Biochemist: This site on a bacterial TerB family tellurite resistance protein mixes greasy helical side chains with charged ones. How does a binder cover the former without stranding the latter away from water?

The target is: MLDKFFALIADMAGERQETFEAGDYRVAAAALLVHVMTVDGDVAPVELAKLKIILSRGFTLGAHDTELLIEAATNAENEAVDLTTFTAVLVRKLDETERRRIVEMMWSLVLADGEAHEFEEAVVARAADLLGVPQAGAQRPEGV

The starting 63-residue minibinder is: SLSPEEMRAVEAAGRRIRARYARTGRILVTRRELRLVRAYMEANPKYPPPETRELLDALEALQ

The two are predicted to dock like this:
Amino acid sequence: MLDKFFALIADMAGERQETFEAGDYRVAAAALLVHVMTVDGDVAPVELAKLKIILSRGFTLGAHDTELLIEAATNAENEAVDLTTFTAVLVRKLDETERRRIVEMMWSLVLADGEAHEFEEAVVARAADLLGVPQAGAQRPEGV
Amino acid sequence: SLSPEEMRAVEAAGRRIRARYARTGRILVTRRELRLVRAYMEANPKYPPPETRELLDALEALQ
């Protein structure tokens, strides 16, 4: 009980509760999402807002920790030469169900306006292939 | 979700409660601070309703 209370108070005070190191699978997953979002150029504020919602809900993070995760993921994405840097981490650390969830998060991001841009769709498809997630019938979430 | 003004009030409350604990060794909250704790937890998906109720009840019992 006291541990939960002190964690809550630190969270309220705006203190960092998470450490997002380069090997953290959440950083690799978020870097894939950042890459998809930035494939066509600069990011509009509405696209960043969508990313924050997806990551906050997907990893059960408060607003401040979500900002920290995006910062770490953006740095990792800027330094990476290839998507395989991130997909290799996810393949090592996540089972198929968990990797499918990451692919679903990527589709949720690119389909937020109802249609994916051609380049965004291609990046998600490549990421899904590298993650070993079958694309037939599963690459587009029903009801989006 | 909480407005920017509400979030600033939440952050200030968290700092005050923590500073008070560091100074006194006591977990003490004002009535206003308790309302801010509740508002923050209810707006944050990290704290589902059962956990929110349990933690708030425990906090009130400590006063």

Structural biologist: Every structure and binding outcome here is computed, not measured.

Biochemist: The start has no reliable pose, so its contacts are unknown. Which way does binding move with binder substitutions G14->I in helix 1, Y47->W in a loop, and L55->M and A58->Q in helix 3?

Structural biologist: Predicted binding deteriorates. The pose remains uncertain, so contacts offer no explanation.

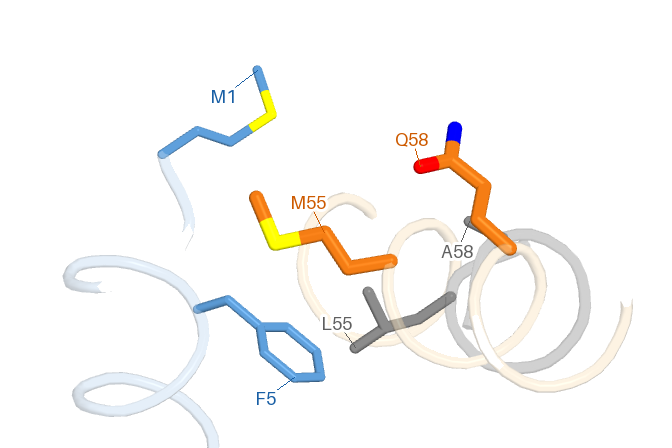
L55->M and A58->Q near target M1 and F5, old binder overlaid on the new pose, with old side chains gray, new ones orange and target residues blue. Only one of the repeated predictions is pictured each time, with dashes for its possible hydrogen bonds; the description keeps to bonds found in a majority of the models.

Biochemist: Where does E11->P, in helix 1, land relative to the running best, still the start?

Structural biologist: On par in the predictions, so it is not kept. P11 rests against target A13, apparently to little benefit.

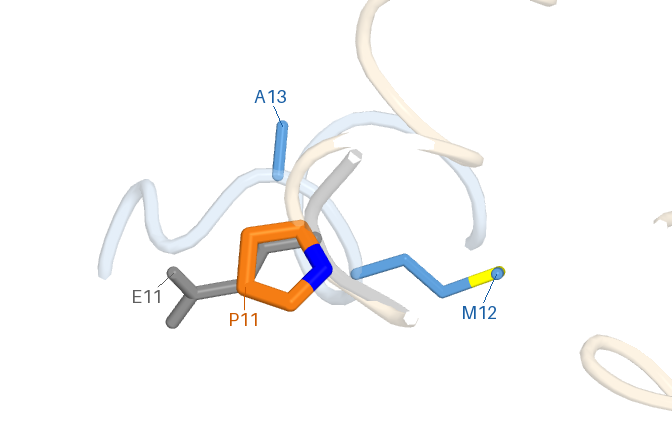
E11->P near target M12 and A13, old binder overlaid on the new pose.

Biochemist: True or false: Y40->T, in helix 2, binds less tightly than the start.

Structural biologist: True, as modelled. Neither design docks convincingly, so blaming the lost aromatic ring is only a guess.

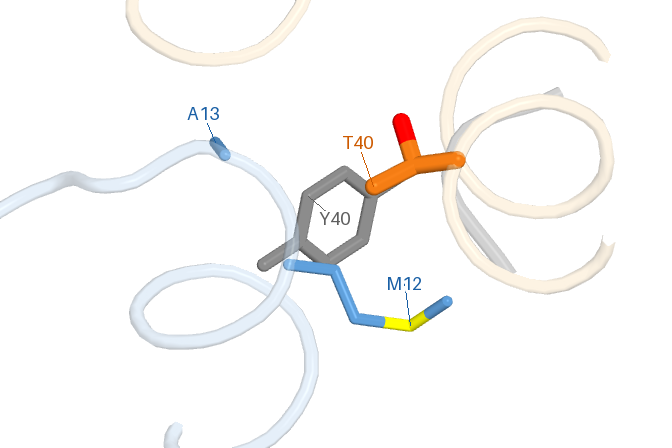
Y40->T near target M12 and A13, old binder overlaid on the new pose.

Biochemist: What is the expected effect of I27->N in a loop with P50->T in helix 3?

Structural biologist: They are expected to enhance binding, and this becomes the running best. A credible pose appears, with N27 against target F5 and F6, and T50 grazing target K93. Removing proline may relax helix 3, but neither substitution is isolated.

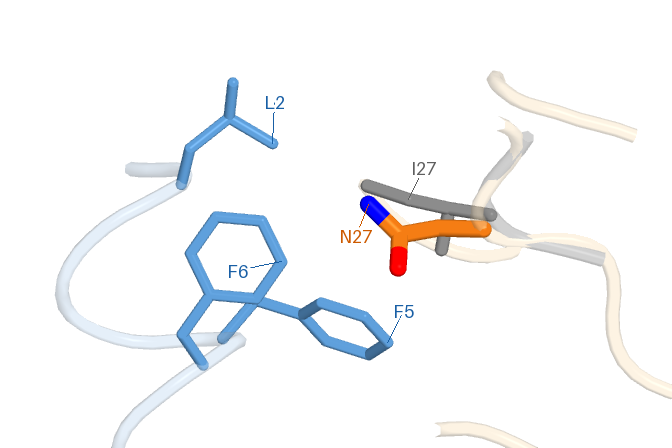
I27->N near target L2, F5 and F6, old binder overlaid on the new pose.

Biochemist: Binder E11 grazes target M12 and A13, while L59 in helix 3 lies against target F5. Would E11->W with L59->E destabilise the complex?

Structural biologist: Yes, the predicted loss is large, and the pose becomes unreliable. Putting a carboxylate beside phenylalanine is plausibly costly, though the bulky tryptophan may contribute.

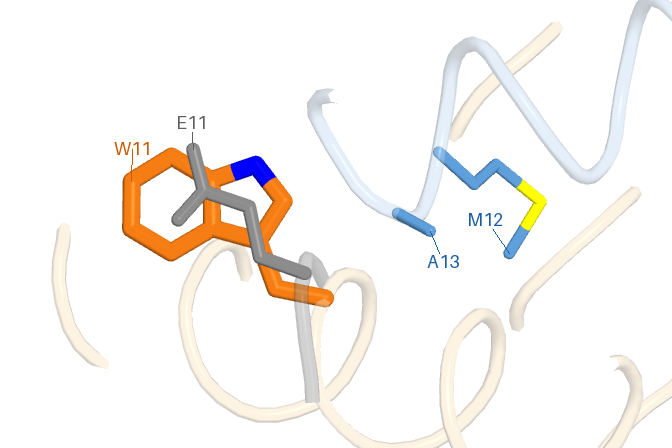
E11->W near target M12 and A13.

Biochemist: Binder A13 in helix 1 brushes target M12, and loop residue K46 meets target R26, close to the likewise positive target R16. Are A13->L and K46->M favourable alongside T50->V and L59->N, by target K93 and F5 respectively?

Structural biologist: Strongly unfavourable, by prediction, with no trustworthy pose. L59 again turns polar, which is suggestive, but any of the four could be responsible.

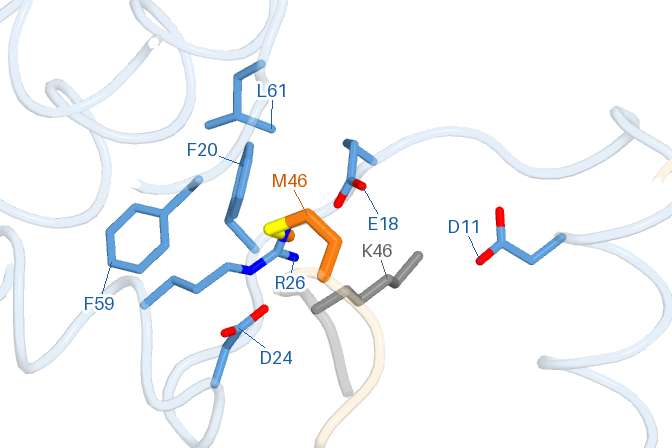
K46->M overlaid on the earlier pose, near target residues including D11, E18, D24 and R26.

Biochemist: Binder loop residue P45 contacts target F59 and T60 and makes a backbone hydrogen bond to target Y25. Which way does binding go with P45->L plus K46->E, beside target R26?

Structural biologist: Downward in the model, and the placement becomes uncertain. Glutamate might suit nearby arginines, but losing proline's rigidity may outweigh that.

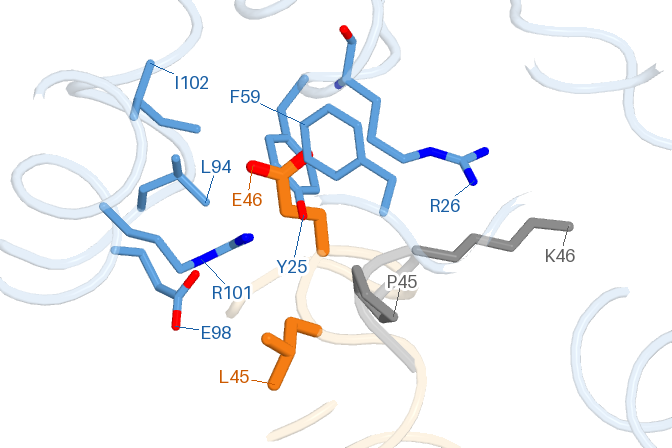
K46->E and P45->L overlaid on the earlier pose, near target residues including Y25, R26 and F59.

Biochemist: Binder R15 in helix 1 leans on target A13. Where does R15->M land?

Structural biologist: Level with the running best in predicted binding, and it is not kept. M15 makes the same contact, suggesting the charge is dispensable.

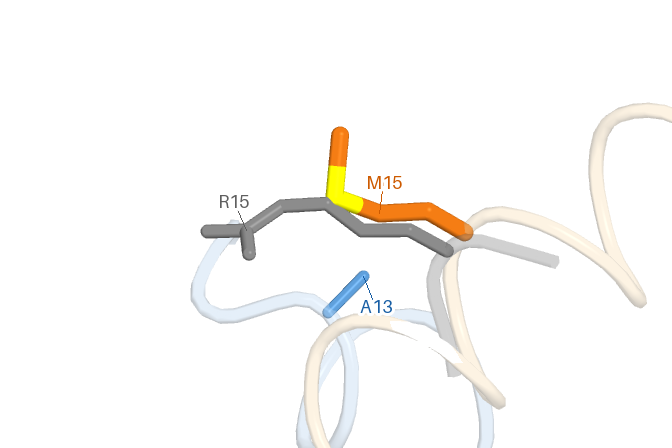
R15->M beside target A13.

Biochemist: Binder P49 in helix 3 touches target E98. True or false: P49->R binds less tightly.

Structural biologist: False; it is predicted to bind far more tightly and is carried forward. R49 forms a salt bridge with target D95, contacts target T97 and E98, and makes a backbone hydrogen bond to the latter. Binder P48 also gains target L94. Together these probably outweigh repulsion from nearby target R101.

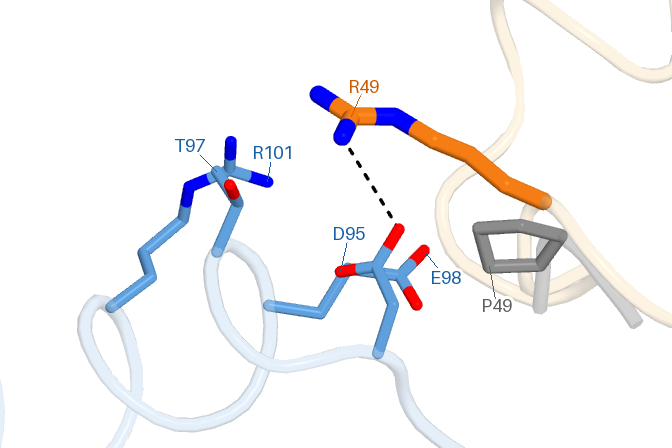
P49->R among target D95, T97, E98 and R101.

Biochemist: Binder L55 sits against target K4. What should L55->F do?

Structural biologist: It is expected to diminish binding. F55 reaches target K4, F5 and L8, but binder R15 loses target A13. Perhaps accommodating the ring in this design costs contact elsewhere.

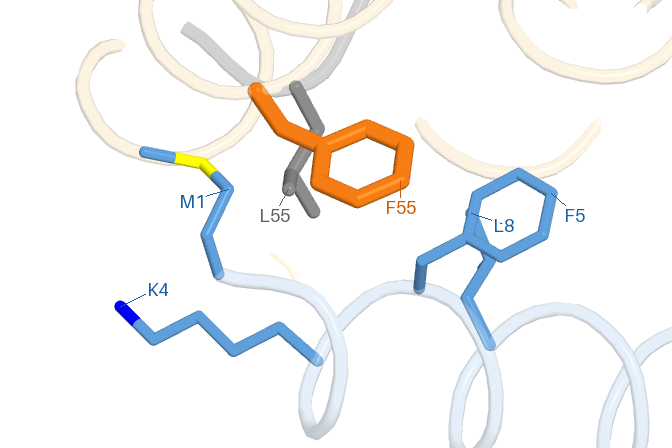
L55->F among target M1, K4, F5 and L8.

Biochemist: Binder E54 in helix 3 only skims target M1. Would E54->Y destabilise the complex?

Structural biologist: Yes, according to the prediction. Y54 finds no lasting partner, and binder L55 loses target K4. The ring seems to bury nothing useful while unsettling its neighbour.

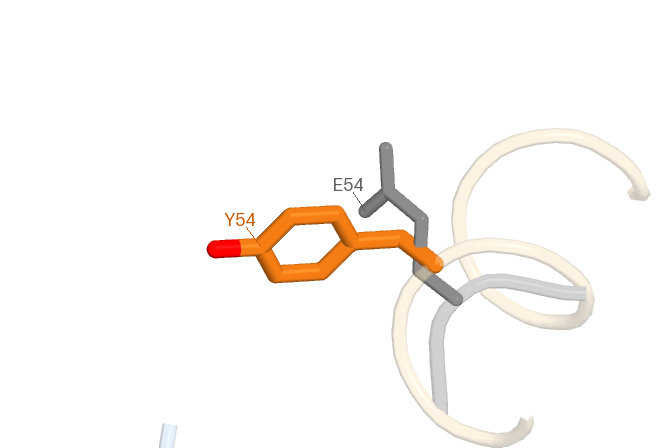
E54->Y, with no target residue close enough to draw.

Biochemist: Binder G14 lightly touches target I9, M12 and A13. Is G14->A favourable or unfavourable?

Structural biologist: Favourable, as computed, and it joins the running best. A14 nestles against target M12 and A13, and binder E11 replaces R15 against that alanine. The methyl group probably fills a small gap and steadies the helix.

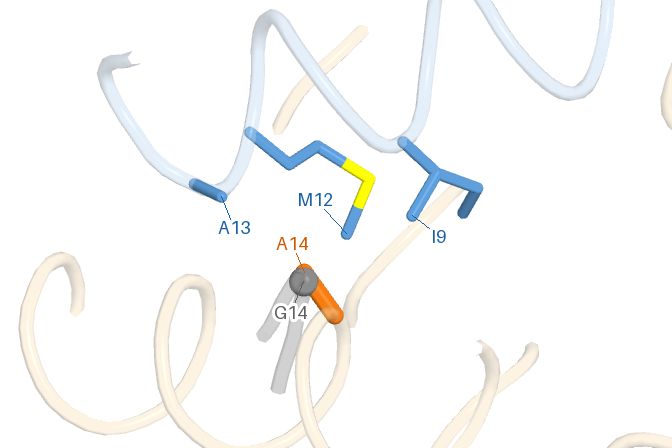
G14->A near target I9, M12 and A13.

Biochemist: Binder L59 still meets target F5. Which way does L59->W move binding?

Structural biologist: No directional change is predicted, so leucine stays. W59 covers target F5 and I9, but binder L55 loses target K4, possibly cancelling the gain.

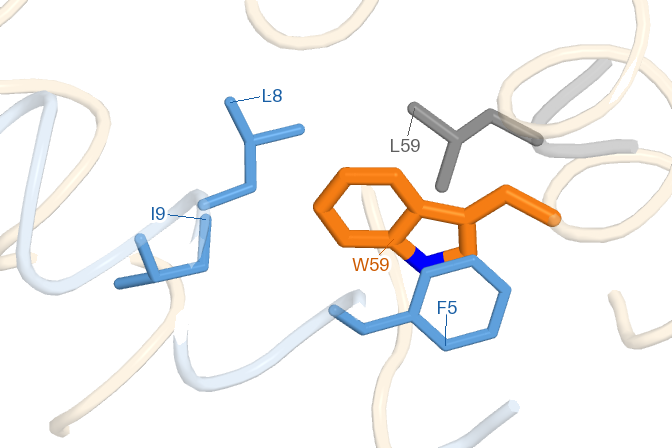
L59->W near target F5, L8 and I9.

Biochemist: Binder N27 touches target F5, and L55 now contacts target M1, K4, F5 and L8. Binder V29 in a loop and R32 in helix 2 have no consistent partners. Where does a variant combining N27->I, V29->L, R32->E and L55->F land?

Structural biologist: Above the running best in predicted binding, so all four are kept. I27 contacts target L2 and F5, L29 reaches target F5, and L59 gains target M1. F55 keeps leucine's partners, while E32 has none. A fuller hydrophobic wrap around target F5 may explain it, but no substitution earns individual credit. L55->F alone was unfavourable earlier, so it either depends on context or is carried by the others.

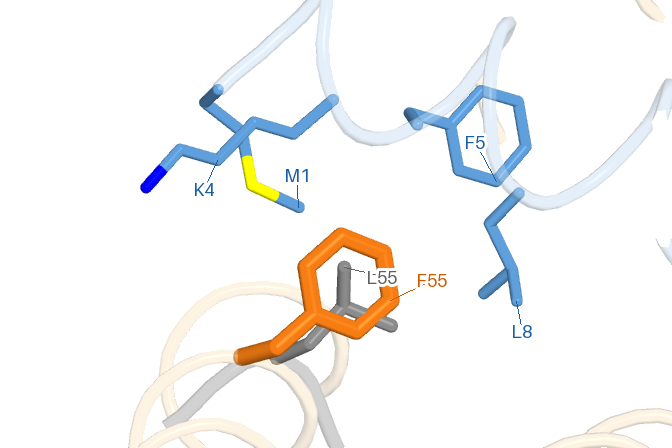
L55->F beside target M1, K4, F5 and L8.

Biochemist: Binder Y40 contacts target L8, D11 and M12, hydrogen bonding to D11, and R49 pairs with target D95. True or false: Y40->L with R49->V binds less tightly.

Structural biologist: True, by a large predicted margin. L40 loses target L8 and the hydrogen bond. V49 keeps its contact and backbone bond with target E98 but loses the salt bridge. These aspartates likely need polar partners, though the two effects cannot be separated.

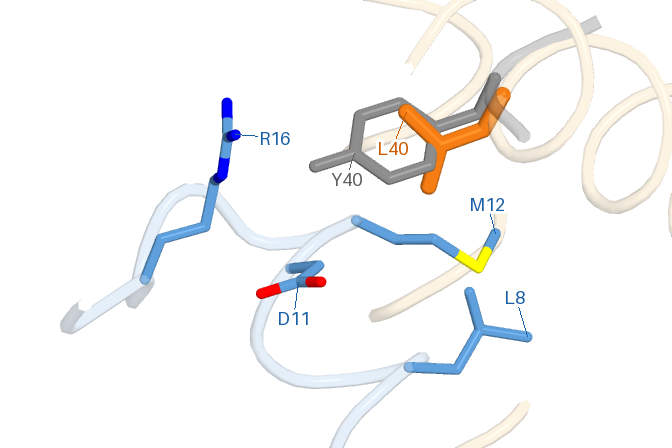
Y40->L near target L8, D11, M12 and R16.

Biochemist: Binder loop residue P48 lies against target Y25 and L94. What is expected of P48->L?

Structural biologist: It is expected to diminish binding greatly. L48 holds no stable contact, binder P45 loses target F59 and its bond to target Y25, and L29 loses target F5. Binder A14 and I27 gain target I9 and F6 respectively, and binder E51 forms a salt bridge with target K4, without compensating. Proline probably holds this loop in shape.

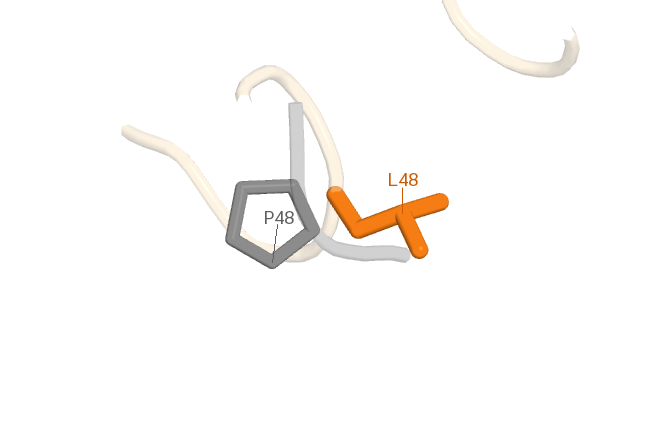
P48->L, old binder overlaid on the new pose, with no target residue close enough to draw.

Biochemist: Which design is best overall?

Structural biologist: The one carrying G14->A, V29->L, R32->E, P49->R, P50->T and L55->F, with I27 restored. Its modelled interface is confident, and its predicted binding far exceeds the start's.

Its sequence is: SLSPEEMRAVEAAARRIRARYARTGRILLTREELRLVRAYMEANPKYPRTETREFLDALEALQ

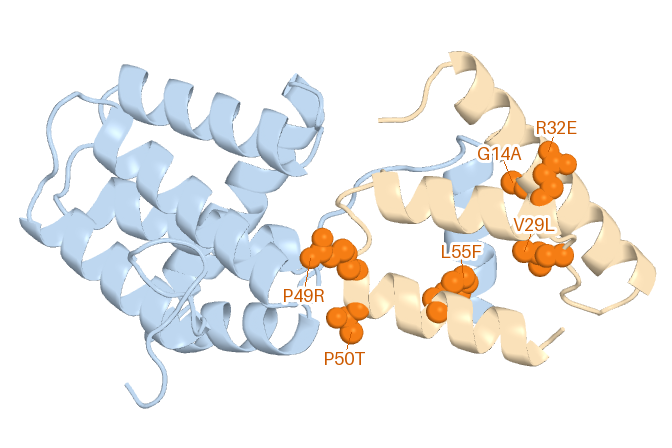
The final complex, target pale blue and binder pale orange, with side chains that differ from the start as orange spheres.

Biochemist: So what does this target want?

Structural biologist: The predictions favour hydrophobic cover for target M1, L2, F5 and L8, supplied by binder I27, L29, F55 and L59, plus a small alanine at binder position 14 against target M12 and A13. They favour polar partners for the acids: binder Y40 and Y47 hydrogen bond to target D11, and R49 pairs with target D95. They also favour keeping binder P48, and probably P45, beside target Y25.

They argue against replacing P48 with leucine, stripping the polar groups from binder positions 40 and 49 together and, less certainly, making position 59 polar. Extra aromatic bulk alone, at binder positions 54, 55 or 59, brings no predicted gain.